# Minibinder mutations against an Xre/MbcA/ParS-like antitoxin

The target is the antitoxin Xre/MbcA/ParS-like toxin-binding domain-containing protein from an unclassified Sphingopyxis.

Target sequence: MMETSSEAQSRVLSEAVARVAALWSIGDDMLGEILGIAGNRAADLRNGTFRLARPDPAFRAGQYLVRLFQELAVLIGDDRSVMAWLQTENMDLGGRPIDLVRTEGGSRELLSYVETRRHRPDSGGAK

Starting binder: SLAERFRELGRRAPGMSDEERDRESREVYVAFSDAGLWELWWVVLAEIGAEKAAALEDEPEYEVEFVVGRGSGIYFQPRRRPRR

Here is the predicted structure of the unmutated complex.
Amino acid sequence: MMETSSEAQSRVLSEAVARVAALWSIGDDMLGEILGIAGNRAADLRNGTFRLARPDPAFRAGQYLVRLFQELAVLIGDDRSVMAWLQTENMDLGGRPIDLVRTEGGSRELLSYVETRRHRPDSGGAK
Amino acid sequence: SLAERFRELGRRAPGMSDEERDRESREVYVAFSDAGLWELWWVVLAEIGAEKAAALEDEPEYEVEFVVGRGSGIYFQPRRRPRR
């Protein structure tokens, strides 16, 4: 099967987002909030009948989610510790990190926070 | 180059243990991220996925599985299509 680069990126992003959502136990309504789409579209994404594509803003939001997943894996390590961290009140962020991922803006803030902590792990980040 | 390093990892991944795949995928991601090349990392990941799918074109019993591994490595591998 031959795919264009754009089609491959849509498929890979959509599959990655669905797998991250499953790993982090993110339901369809919450995934919809993260991506800026309706919950039933998020359900279609998870079952493979809808794909994120440019220039939909949801494509960029999905990229932030996958990037965040990768950055947390680097910063914290194992998936159990990451999930515990996401669900723990974080005073620097003013809430639980898992609640910040509900919006693209919150996800960008969280990504910035995690990236800063990865480069300066002693400055109060997770560890 | 980092892109070729990632492509080479994609080629070796089927022969690796889960722990090796996770570790090496994470190390490659870190190299891209530290270099500020997140968009290129994404492009190469998608290329690897497309290559894996094309390689299975003649094997209708198989599909590409997108794997989010322990230690949060991300890679592709062939998987026999489920029968139900």

All structures and binding outcomes described here are computed, not measured.

## The binder's second and third helices

Trial 1 makes Ala46Phe in the third helix, where alanine rests against target Ala8 and Gln9. Predicted binding is essentially unchanged, so the starting design remains the current lead. The ring meets target Gln9, Val12 and Phe59, and the binder shifts, suggesting that the bulk is accommodated by rearrangement.

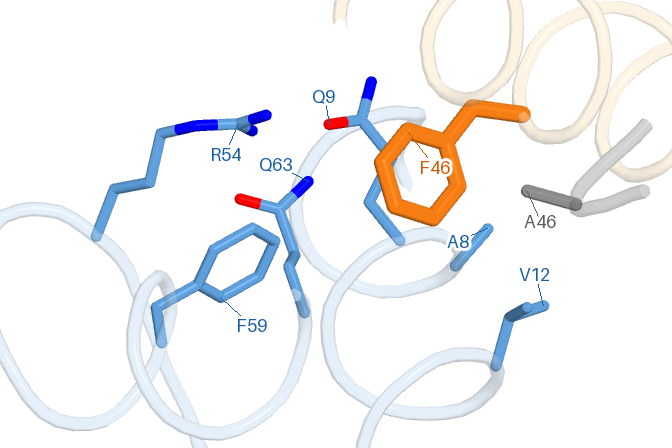
Ala46Phe near target Gln9, Val12 and Phe59, with the old side chain gray, the new one orange and target residues blue. Dashes in these pictures mark polar contacts in a single prediction; the text counts only contacts that most of the models share.

Trial 2 is Ser33His + Ala54Leu. In the second helix, Ser33 hydrogen-bonds to target Glu71 and Arg118; Ala54, in the third, has no consistent target contact. The pair is strongly disfavored by the calculation and dropped. No reliable binding geometry emerges, and neither mutation can be blamed alone.

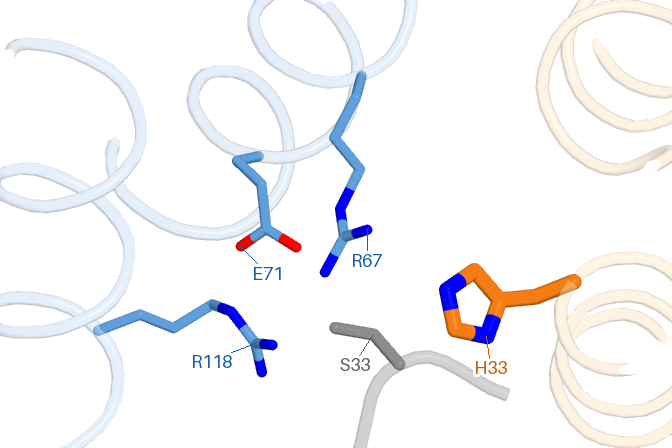
Ser33His, superimposed on the earlier design's pose, with target Arg67, Glu71 and Arg118.

Trial 3, Tyr29His, replaces a second-helix ring that lies against target Gln70, Glu71 and Val74 and hydrogen-bonds to Glu71. The calculation has no clear preference, and tyrosine stays. Histidine contacts only Gln70, but packing and a hydrogen bond there apparently suffice.

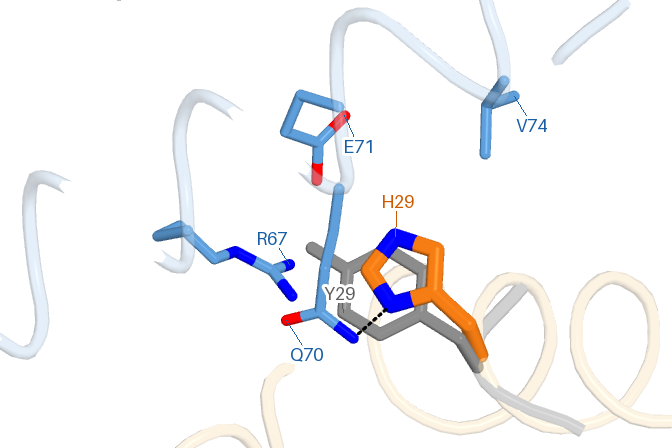
Tyr29His beside target Gln70, Glu71 and Val74.

In trial 4, Ser33Arg replaces the serine bridging target Glu71 and Arg118. Expected affinity hardly moves, and serine is kept. Arginine forms a salt bridge with Glu71 but brings its positive charge near Arg118, so attraction and repulsion may cancel.

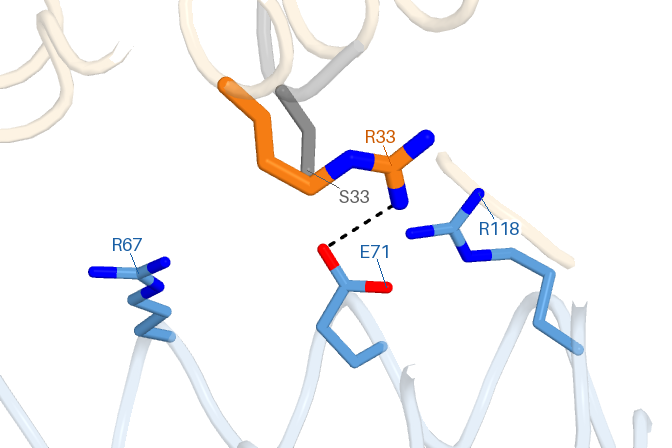
Ser33Arg with target Glu71 and Arg118.

Trial 5, Tyr29Asn, removes the ring from target Gln70, Glu71 and Val74. The result is a predicted loss, and the lead stands. Asparagine only grazes Gln70. Since histidine is tolerated, this position probably needs a side chain large enough to lie against Gln70.

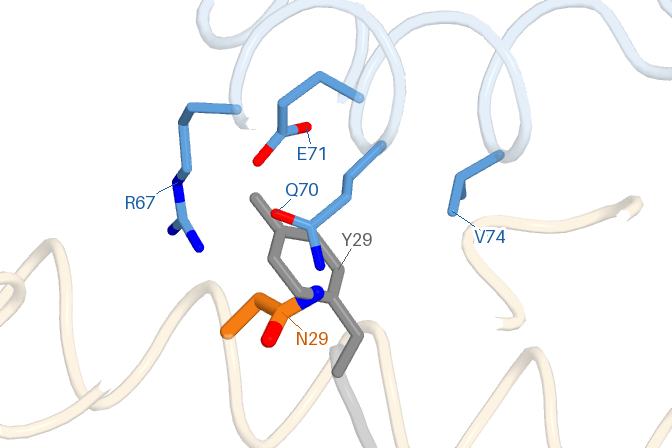
Tyr29Asn facing target Gln70, Glu71 and Val74.

## The binder's strands, beside target Arg19 and Gln70

Trial 6 combines Glu65Asp + Val68Leu in the first strand. Glu65 makes only marginal contact with target Arg19, while Val68 sits against target Arg19 and Phe69. The pair is favored by the calculation and becomes the current lead. Asp65 forms a salt bridge with Arg19, and Leu68 additionally reaches target Val20, although binder Arg79 now lies near the like-charged Arg19. Either charge pairing or fuller hydrophobic packing could explain the gain.

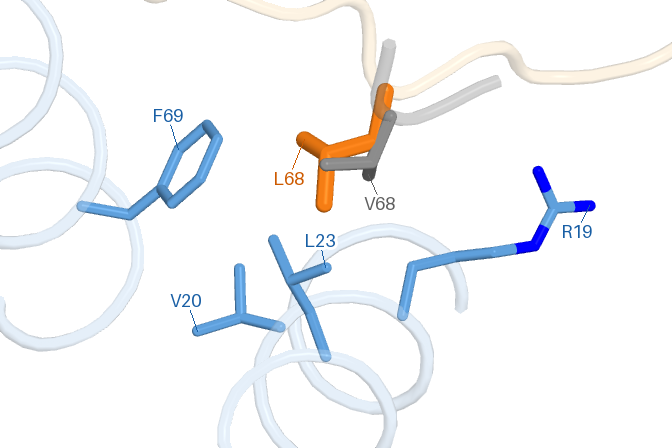
Val68Leu among target Arg19, Val20, Leu23 and Phe69.

Trial 7 makes Ser72Gly in the second strand, where serine touches target Gln70 and forms a backbone hydrogen bond to it. A large predicted gain makes this the current lead. Glycine keeps the hydrogen bond, while both it and binder Ile74 lose packing against Gln70. These contacts do not explain the gain; glycine may allow a backbone conformation that is strained with serine.

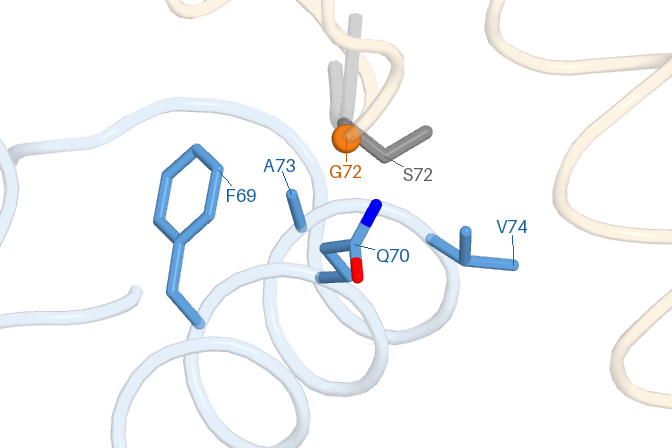
Ser72Gly near target Phe69, Gln70, Ala73 and Val74.

Trial 8 is Phe66Tyr. This first-strand phenylalanine covers target Val12, Glu15 and Ala16, with a backbone hydrogen bond to target Arg19. The variant is a comparable predicted binder and is not adopted. Tyrosine preserves that bond and adds one to target Arg11 but leaves Ala16, seemingly an even trade.

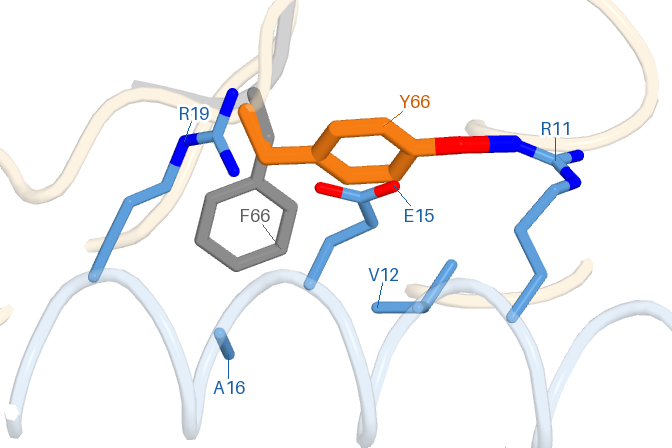
Phe66Tyr with target Arg11, Val12, Glu15, Ala16 and Arg19.

Trial 9, Phe66Gly, strips away the side chain covering target Val12, Glu15 and Ala16. This is expected to reduce affinity and is set aside. Glycine makes only a backbone hydrogen bond, now to Glu15 instead of target Arg19, and binder Leu68 loses target Val20. A side chain here probably helps seat the strand.

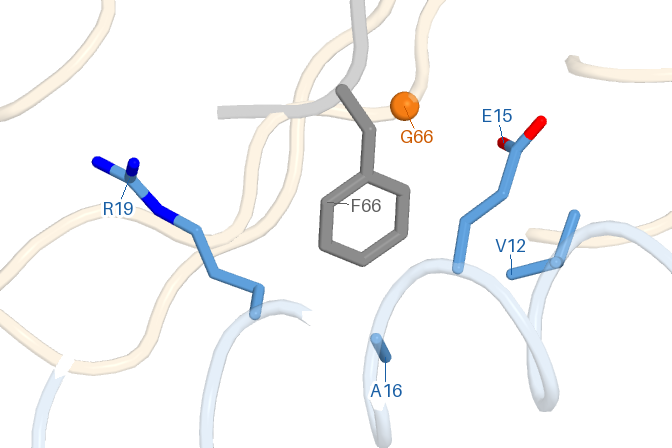
Phe66Gly opposite target Val12, Glu15, Ala16 and Arg19.

In trial 10, Leu68Trp enlarges the residue nestled against target Arg19, Val20 and Phe69. The variant is a much poorer predicted binder and is discarded. Tryptophan keeps those neighbors and adds target Ala16, Val66 and Gln70. More contact need not mean a better fit: the indole likely crowds the site.

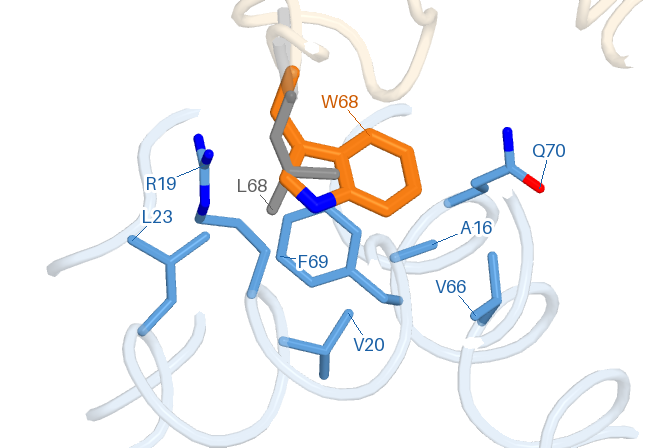
Leu68Trp amid target Ala16, Arg19, Val20, Val66, Phe69 and Gln70.

Trial 11 tries Leu68Phe at the same site, by target Arg19, Val20 and Phe69. The predicted effect is neutral, so leucine stays. Phenylalanine retains these contacts and reaches target Val66. The site appears to have room for a single ring, without rewarding it.

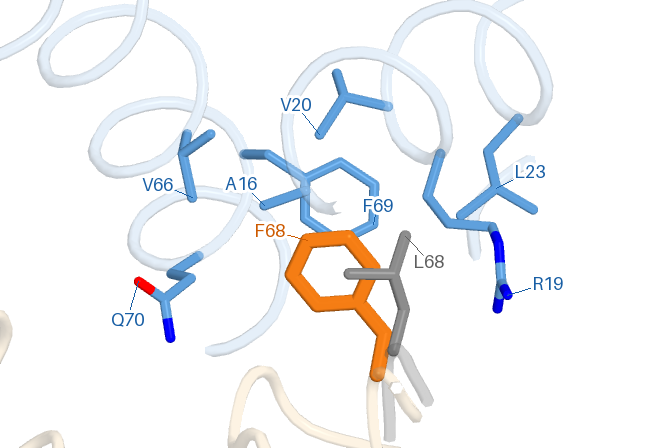
Leu68Phe with target Arg19, Val20, Val66 and Phe69.

Trial 12, Phe66Leu, exchanges the ring over target Val12, Glu15 and Ala16 for a branched aliphatic chain. It is expected to enhance affinity and joins the current lead. Leucine gives up Val12 but keeps Glu15, Ala16 and the backbone bond to target Arg19, while binder Ile74 regains target Gln70. A more compact hydrophobic group may let both strands settle better.

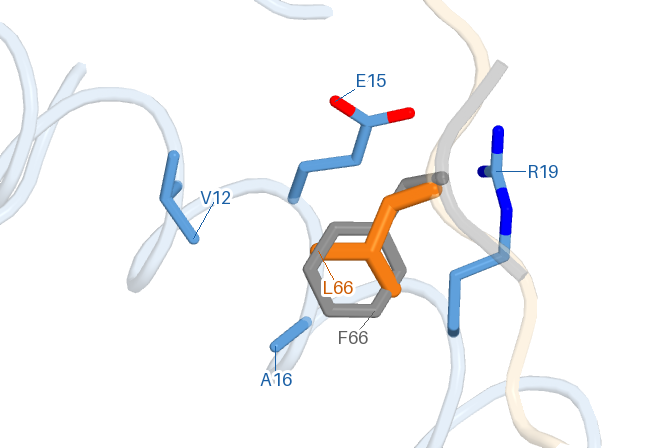
Phe66Leu against target Val12, Glu15, Ala16 and Arg19.

Trial 13, Asp65Glu, restores the starting residue where aspartate pairs with target Arg19. Predicted affinity holds about level, and aspartate is retained. Glutamate now makes the salt bridge too. This indifference suggests that Val68Leu supplies most of the gain in trial 6, though the surrounding sequence has since changed.

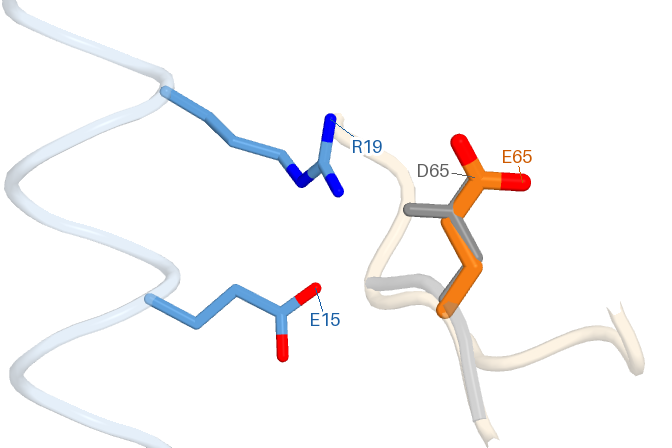
Asp65Glu beside target Glu15 and Arg19.

Trial 14, Leu66Lys, puts a charge where leucine contacts target Glu15 and Ala16. The predicted loss is large, and the lead keeps leucine. Lysine forms a salt bridge with Glu15 but loses Ala16 and the backbone bond to target Arg19; binder Arg26 also loses its hydrogen bond to the backbone of target Val74. The ion pair probably cannot repay those losses. Both disfavored residues at binder position 66, glycine and lysine, lack the Arg19 bond.

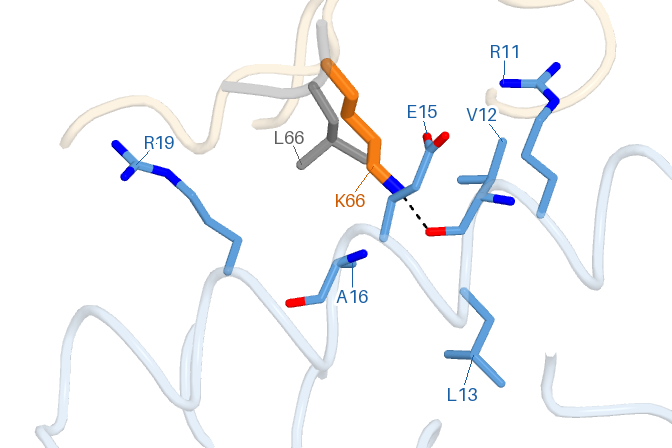
Leu66Lys near target Glu15, Ala16 and Arg19.

## The binder's third helix, along the target's N-terminal helix

Trial 15 makes Val43Leu, where valine just brushes target Gln9. The calculation rates the two alike, and valine stays. Leucine packs against Gln9, but binder Trp42 loses its own contact there, so one interaction seems merely to replace another.

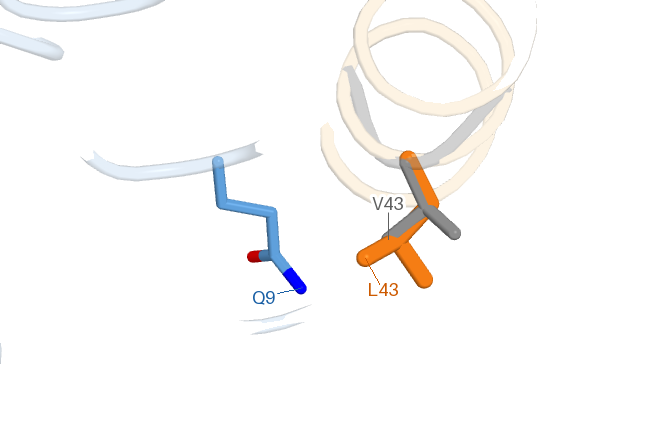
Val43Leu next to target Gln9.

Trial 16, Gly49Ala, adds a methyl group where glycine skims target Arg11. No appreciable change is predicted, and glycine is kept. Alanine only lightly touches target Arg11 and Val12, probably burying too little surface to matter.

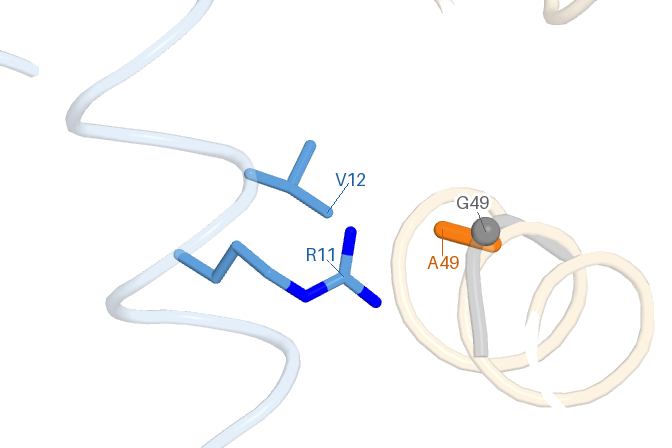
Gly49Ala with target Arg11 and Val12.

## The whole interface

The best design is the lead from trial 12, carrying Glu65Asp + Phe66Leu + Val68Leu + Ser72Gly. It is a far better predicted binder than the start, with a confidently modelled interface.

Final binder: SLAERFRELGRRAPGMSDEERDRESREVYVAFSDAGLWELWWVVLAEIGAEKAAALEDEPEYEVDLVLGRGGGIYFQPRRRPRR

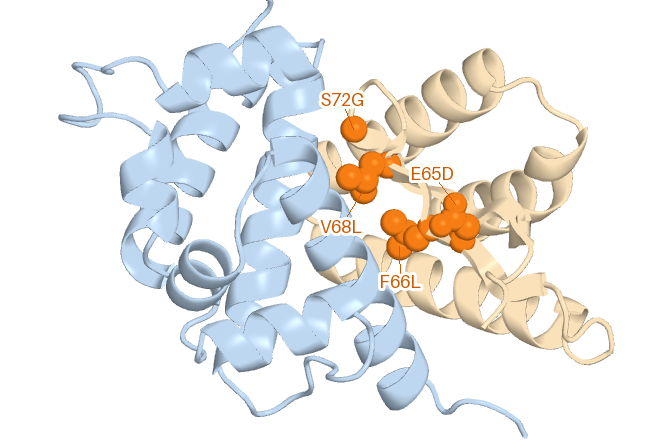
The final complex, with the target pale blue, the binder pale orange and side chains that differ from the start as orange spheres.

In the model, the binder's helices provide a broad footing. Its Arg26, Tyr29 and Val30 gather around target Val74; its Trp38 and Trp41 meet target Gln70; and its Trp42 and Leu45 cover target Val12. Binder Asp34 and Glu39 pair with target Arg118 and Arg54, respectively. Of these binder positions only 29 is tested, and there the predictions favor a ring, tyrosine or histidine, over asparagine. At binder position 33, serine and arginine serve about equally.

The predicted gains lie in the binder's strands. The calculations favor glycine at 72, leucine at 66 with its backbone bond to target Arg19 intact, and leucine or phenylalanine at 68, against target Val20 and Phe69. Either acidic residue suits position 65. They disfavor glycine or lysine at 66, tryptophan at 68 and the combination Ser33His + Ala54Leu, and show no benefit from the larger side chains tried at 43, 46 and 49.